The target is a DUF4286 family protein.

Target sequence: MAKGIFLVENSPCSPEREAEFNQWYDEVHLPEMCAVEGVVSARRFAGAAGEMTYVTVYELEADDLDGVRAAISAAAVNGDIHMSDSIRKDPPSRFRILRTIGEYAPDQA

Starting minibinder sequence: MSEKEIKREKMLEQLEELKKILEKILKSKKSKKEKEELKREVQPMADNVYLGNMGEIPEDLKELAREVLKLMDELTEEIKRN

The two are predicted to dock like this:
């Protein structure tokens, strides 16, 4: 069992489309991504006030991360994932797939 | 040439290059370990196409894109084969 994340950093293409970008992400994109085998959950993060930078972290869990990478790639080609034109393309979205190599949670009383 | 057509041509070039590289690797007499190293070297180029253009692959390039992905899957399976 391998665990990791698919991390994506992007922005709306303009301030006027920021609400559209966030609505699409929350209502369409996250559910479609999490329907891919091995993509188990997602959390979204906003930058500081006035900053339009957003990060999405997808939790990955599978026999190996190469399999999840292939599954996401196939979904992207086969029309299972519908992208919004509200996404800023210059600079393009930044992404990484990273393997979990450690974790820590403090004991709770 | 429009920005949309320029992006399409770049993606076509990337997919054709990936296809050539993967076919060479699959046909080579290199060991599984060597093929695994080569796969790791090509993976970023593939990620840029599929993950970097998610949902934006033109319809007329989808057959080629699926073919390239199938070659990558073939390589993965060859490396795993007992």

All structures and binding changes here are computational predictions rather than measurements.

## Design 1: T76S

Binder T76, in helix 3, makes no steady contact with the target. Is T76S predicted to bind at least as well as the starting design, our current lead?

Yes, it roughly matches it. S76 also lacks a steady contact, which probably explains the tolerance, although some contacts shift elsewhere. A tie leaves the current lead in place.

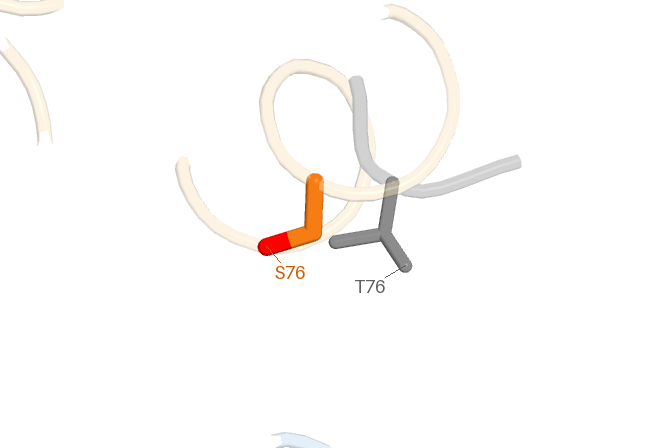
T76S, with no target residue near enough to draw; close-ups show the old side chain in gray, the new in orange and target residues in blue. The close-ups each come from a single predicted structure, whose polar contacts are dashed; a bond that most other predictions lack is treated as absent in the text.

## Design 2: G55R

G55, in a binder loop, only grazes target A76, I81 and M83. Does G55R improve or worsen predicted binding?

It worsens it. R55 rests against target K89, but binder E56 loses its salt bridge to that lysine, and binder M54 loses target F6 and A76. The long, positive side chain may unsettle the loop.

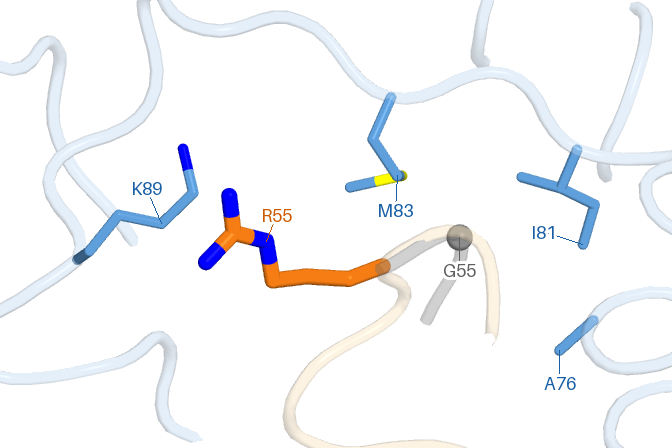
G55R with target A76, I81, M83 and K89.

## Design 3: D47Y

Binder D47, in helix 2, forms a salt bridge with target R69 and lies against F95. What is your verdict on D47Y: tighter, looser or the same?

Far looser, in the prediction. The binder cannot be placed reliably, so its new contacts are unknown. Losing the charge pair while adding a bulky ring is a plausible cause.

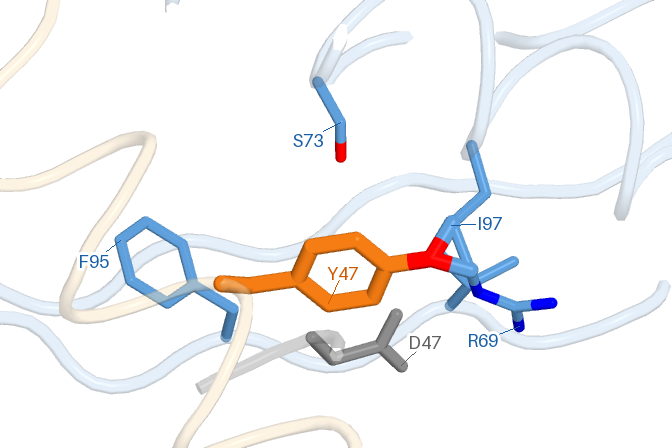
D47Y with target R69, S73, F95 and I97.

## Design 4: L51R

Binder L51, in helix 2, nestles against target I72 and F95. How does L51R alter the interaction?

The predicted interaction is greatly diminished, and no dependable binding arrangement emerges. These nonpolar neighbors probably cannot compensate for taking arginine's charge out of water.

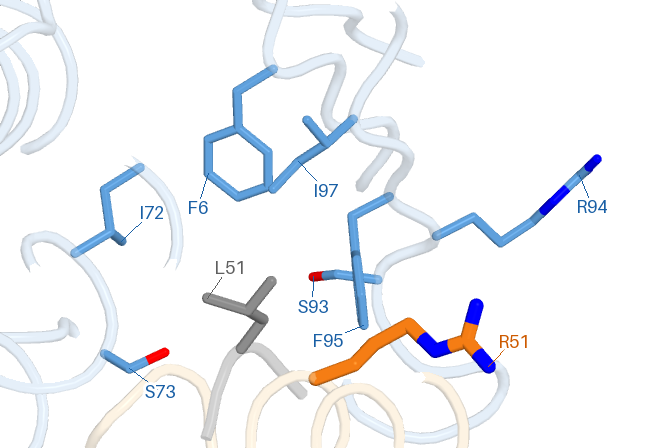
L51R laid onto the earlier pose, with target residues including F6, I72 and F95.

## Design 5: Y50E

Binder Y50, in helix 2, covers target S73 and V77. Might Y50E be expected to bind more poorly?

Yes, much poorer binding is expected. E50 gains a salt bridge to target R69 and a backbone hydrogen bond with S73, but the binder shifts: its K39, Q43 and L51 lose target D66, R69 and I72, respectively. New polar contacts apparently cannot replace the ring's broad surface.

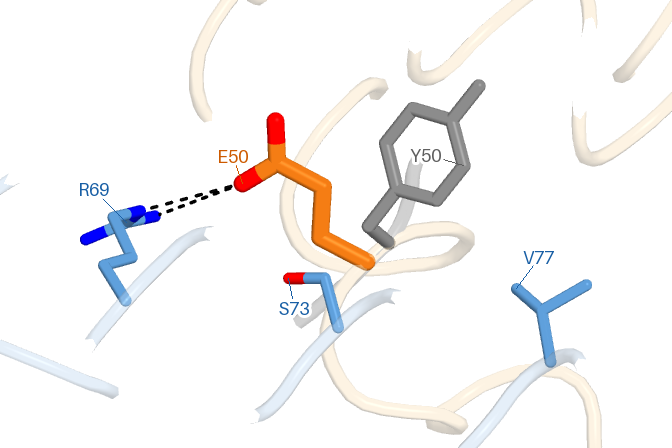
Y50E with target R69, S73 and V77.

## Design 6: D47I

Return to binder D47, which pairs with target R69 and touches F95. Does D47I impair binding?

Yes, predicted binding is severely impaired, with no trustworthy placement of the binder. Isoleucine offers arginine neither an opposite charge nor a side-chain hydrogen bond, which may be the trouble.

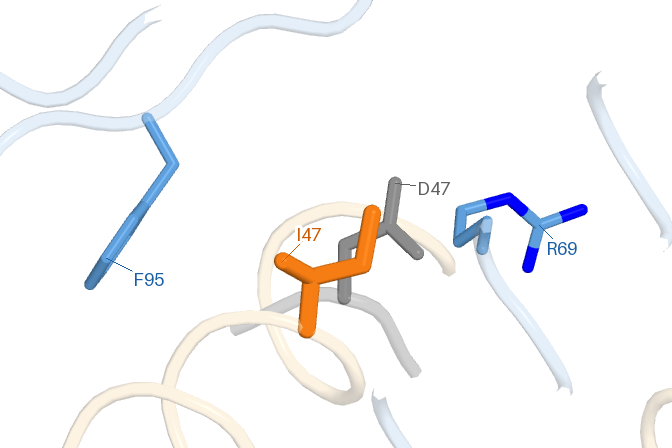
D47I with target R69 and F95.

## Design 7: M54I

From the binder loop, M54 reaches target F6, M33, A76, I81 and M83. If you need to equal the current lead, does M54I clear that bar?

Yes, predicted binding is about equal. I54 keeps those partners except M83, which binder E56 now touches. Another hydrophobic side chain can evidently serve this greasy patch.

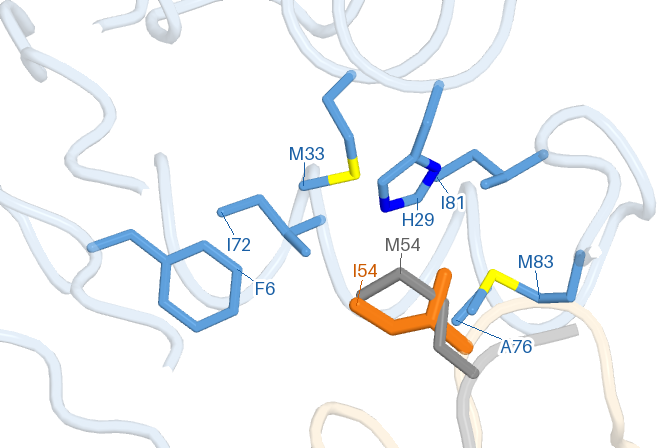
M54I with target residues including F6, M33, A76, I81 and M83.

## Design 8: M54S

The current lead still has M54 on that nonpolar target patch. Can you tell whether M54S improves or worsens binding?

It is predicted to worsen it. S54 holds no steady target contact, and the salt bridges of binder K39 and E56 disappear. Serine is probably too short and polar for the patch.

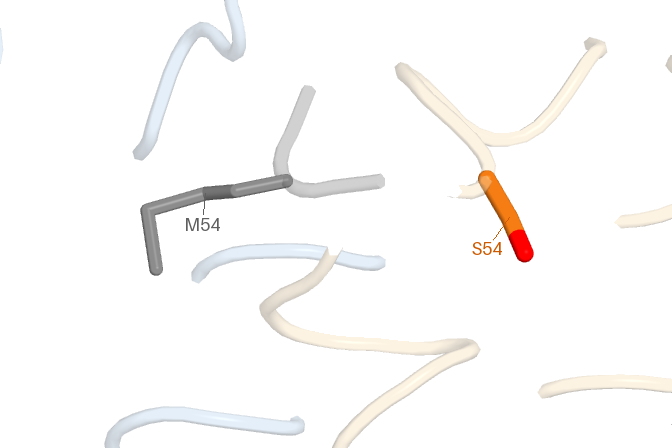
M54S, with the old binder laid onto the new pose and no target residue near enough to draw.

## Design 9: E56Q

Binder loop residue E56 forms a salt bridge with target K89. Is binding with E56Q tighter, looser or the same?

It is predicted to be about the same. Uncharged Q56 only brushes the lysine, suggesting that this salt bridge contributes little.

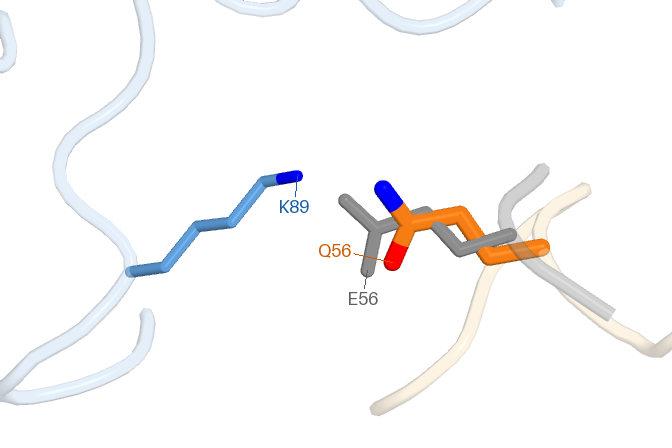
E56Q with target K89.

## Design 10: D47T

Consider binder D47 again, beside target R69 and F95. What does D47T do to the interaction?

It weakens the modelled interaction. T47 touches both residues and hydrogen-bonds to R69, but cannot form the salt bridge. That partial replacement may explain why threonine costs less than tyrosine or isoleucine.

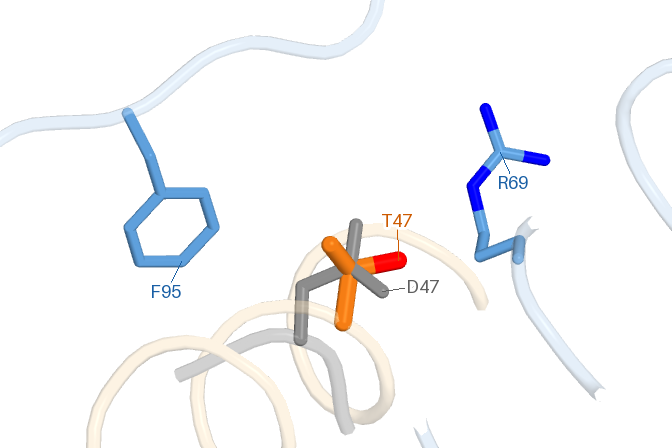
D47T with target R69 and F95.

## Design 11: E56W

E56W replaces the binder glutamate paired with target K89 by a large aromatic residue. Should you expect poorer binding?

No, similar binding is expected. W56 lies against target M83, I87 and K89, and binder L51 gains target F6. The added packing brings no clear advantage.

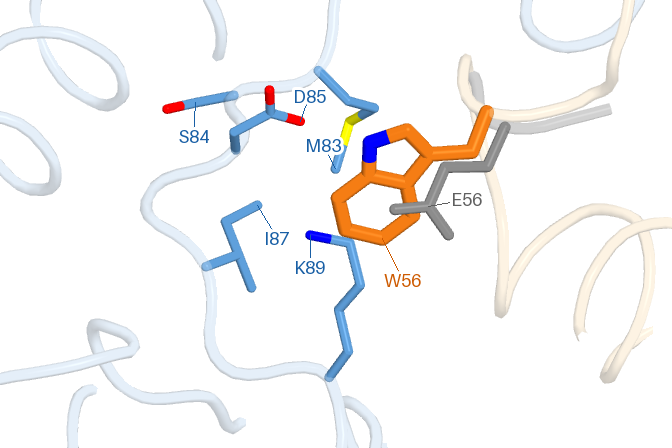
E56W with target residues including M83, I87 and K89.

## Design 12: G52E

Binder G52, in helix 2, scarcely reaches target F95. Does G52E harm binding?

No, predicted binding is left intact. E52 contacts target P92 and F95, while binder M54 loses target F6 and M33. The gains and losses may cancel.

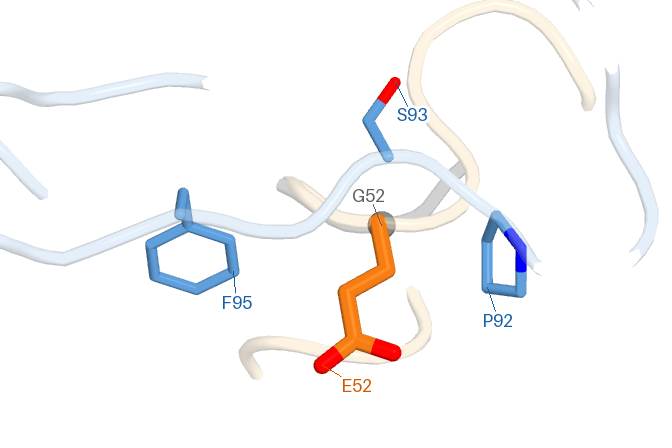
G52E with target P92, S93 and F95.

## Design 13: E56L

E56L puts leucine in place of the binder glutamate that pairs with target K89. Does this design hold its own against the current lead?

Yes, its computed binding is comparable. L56 leans on target M83 while other contacts rearrange. With glutamine, tryptophan and leucine all tolerated, this position appears undemanding.

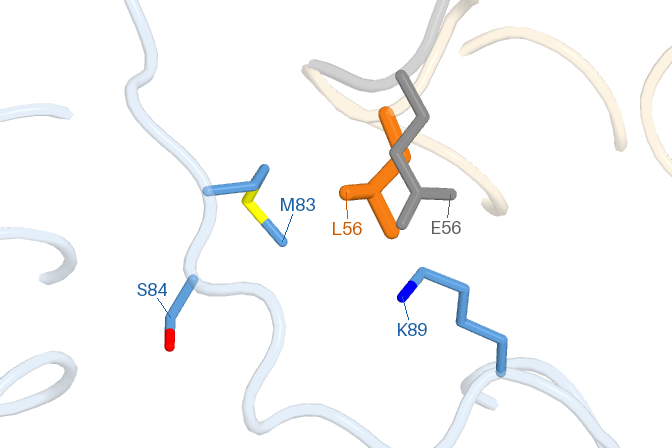
E56L with target M83, S84 and K89.

## Design 14: L51I

Binder L51 touches target I72 and F95, and L51I moves its branch point nearer the backbone. Does that improve or worsen binding?

It improves predicted binding, and this design becomes the current lead. I51 keeps both partners and adds target F6, which binder M54 gives up. Isoleucine's shape may fit this hydrophobic spot better.

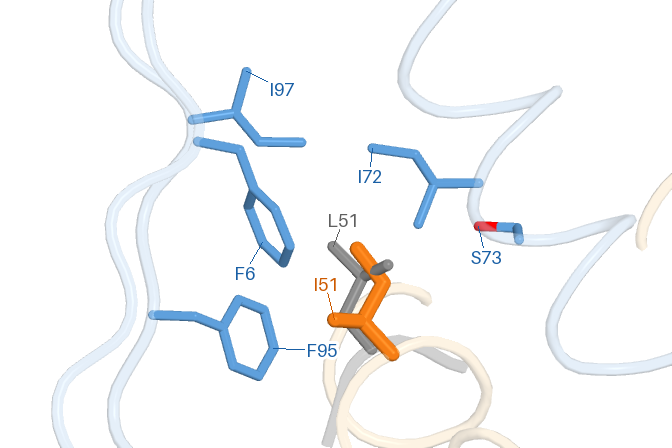
L51I with target residues including F6, I72 and F95.

## Design 15: Y50F

In the current lead, now carrying L51I, binder Y50 rests on target S73 and V77. How would you call Y50F: tighter, looser or the same?

About the same, by prediction. F50 retains both contacts. Together with the glutamate result, this suggests that the ring matters and its hydroxyl is dispensable.

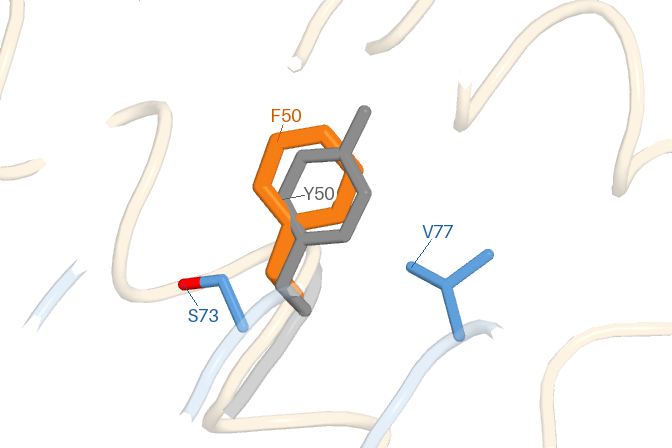
Y50F with target S73 and V77.

## Design 16: N48K

Binder N48, in helix 2, makes only glancing contact with target F95. How does N48K change the interaction?

The predicted interaction is essentially unaltered. K48 remains just as peripheral, and a new backbone hydrogen bond between binder G55 and target A76 brings no evident benefit.

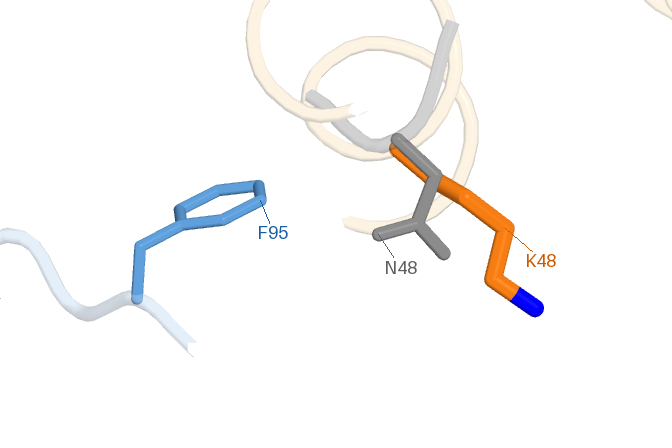
N48K with target F95.

## Design 17: A65G

Binder A65, in helix 3, sits against target V77. Might A65G be expected to bind more poorly?

No, it is predicted to bind better, and the mutation joins L51I in the current lead. G65 hardly touches the valine, so the contacts do not explain the gain. Removing the methyl group might ease crowding, although glycine usually makes helices less stable.

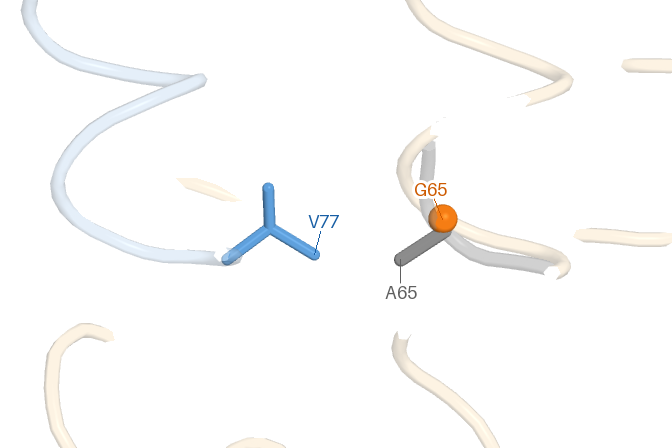
A65G with target V77.

## Design 18: M54L

Binder M54 now contacts target M33, A76, I81 and M83. Does M54L impair binding?

Yes, predicted binding suffers. L54 keeps the other partners but loses target M33, while binder I57 gains target A76. Since isoleucine is tolerated in the starting design, shape may matter here alongside hydrophobicity.

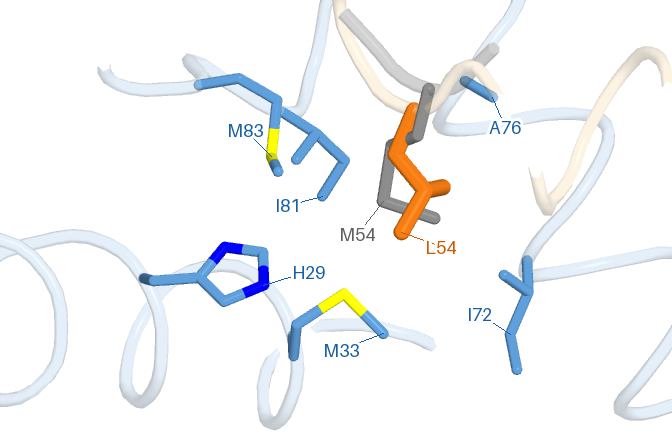
M54L with target residues including M33, A76, I81 and M83.

## Design 19: N48K

With L51I/A65G in place, binder N48 still only skims target F95. Is adding N48K at least as good as keeping the current lead?

Yes, predicted binding roughly matches, so the current lead stays. K48 also has little contact with the target, probably leaving its charge little to act on.

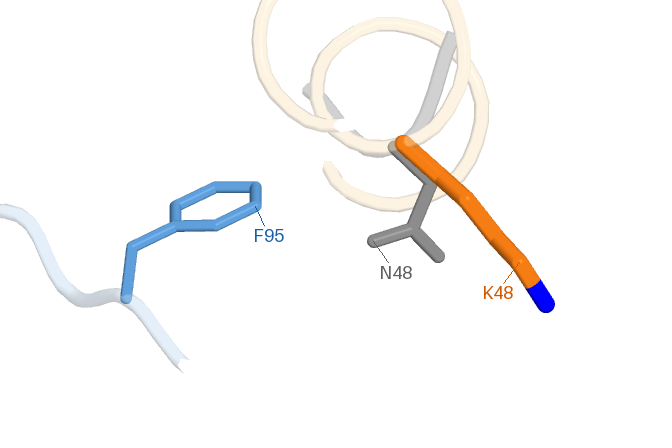
N48K with target F95.

## What the predictions favor

The best design overall carries L51I/A65G and is predicted to bind better than the starting design.

Final sequence: MSEKEIKREKMLEQLEELKKILEKILKSKKSKKEKEELKREVQPMADNVYIGNMGEIPEDLKELGREVLKLMDELTEEIKRN

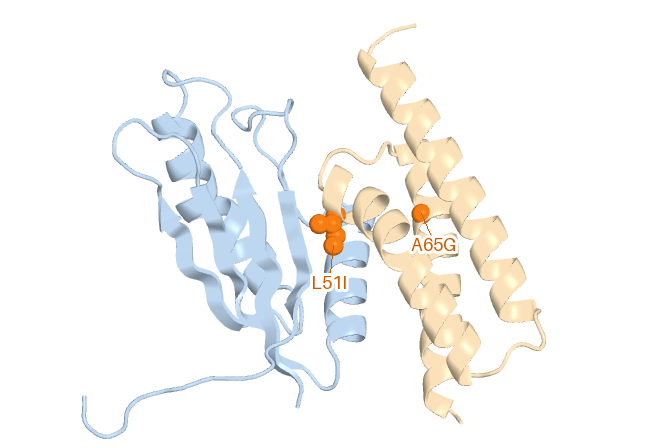
The final complex, with the target pale blue, the binder pale orange and the side chains changed by L51I/A65G as orange spheres.

The predictions favor an interface carried by binder positions 47, 50, 51 and 54. Position 47 does best with aspartate facing target R69, and position 50 with an aromatic ring, tyrosine or phenylalanine, over target S73 and V77. Position 51 prefers isoleucine to leucine against target F6, I72 and F95. At position 54, methionine suits the patch around target M33, A76 and I81, as does isoleucine in the starting design. Glycine is favored over alanine at binder position 65, for uncertain reasons.

Binder positions 48, 52, 56 and 76 accept the mutations tried without clear gain. The predictions argue against removing the negative charge at 47, placing glutamate at 50 or arginine at 51 or 55, and using serine or leucine at 54.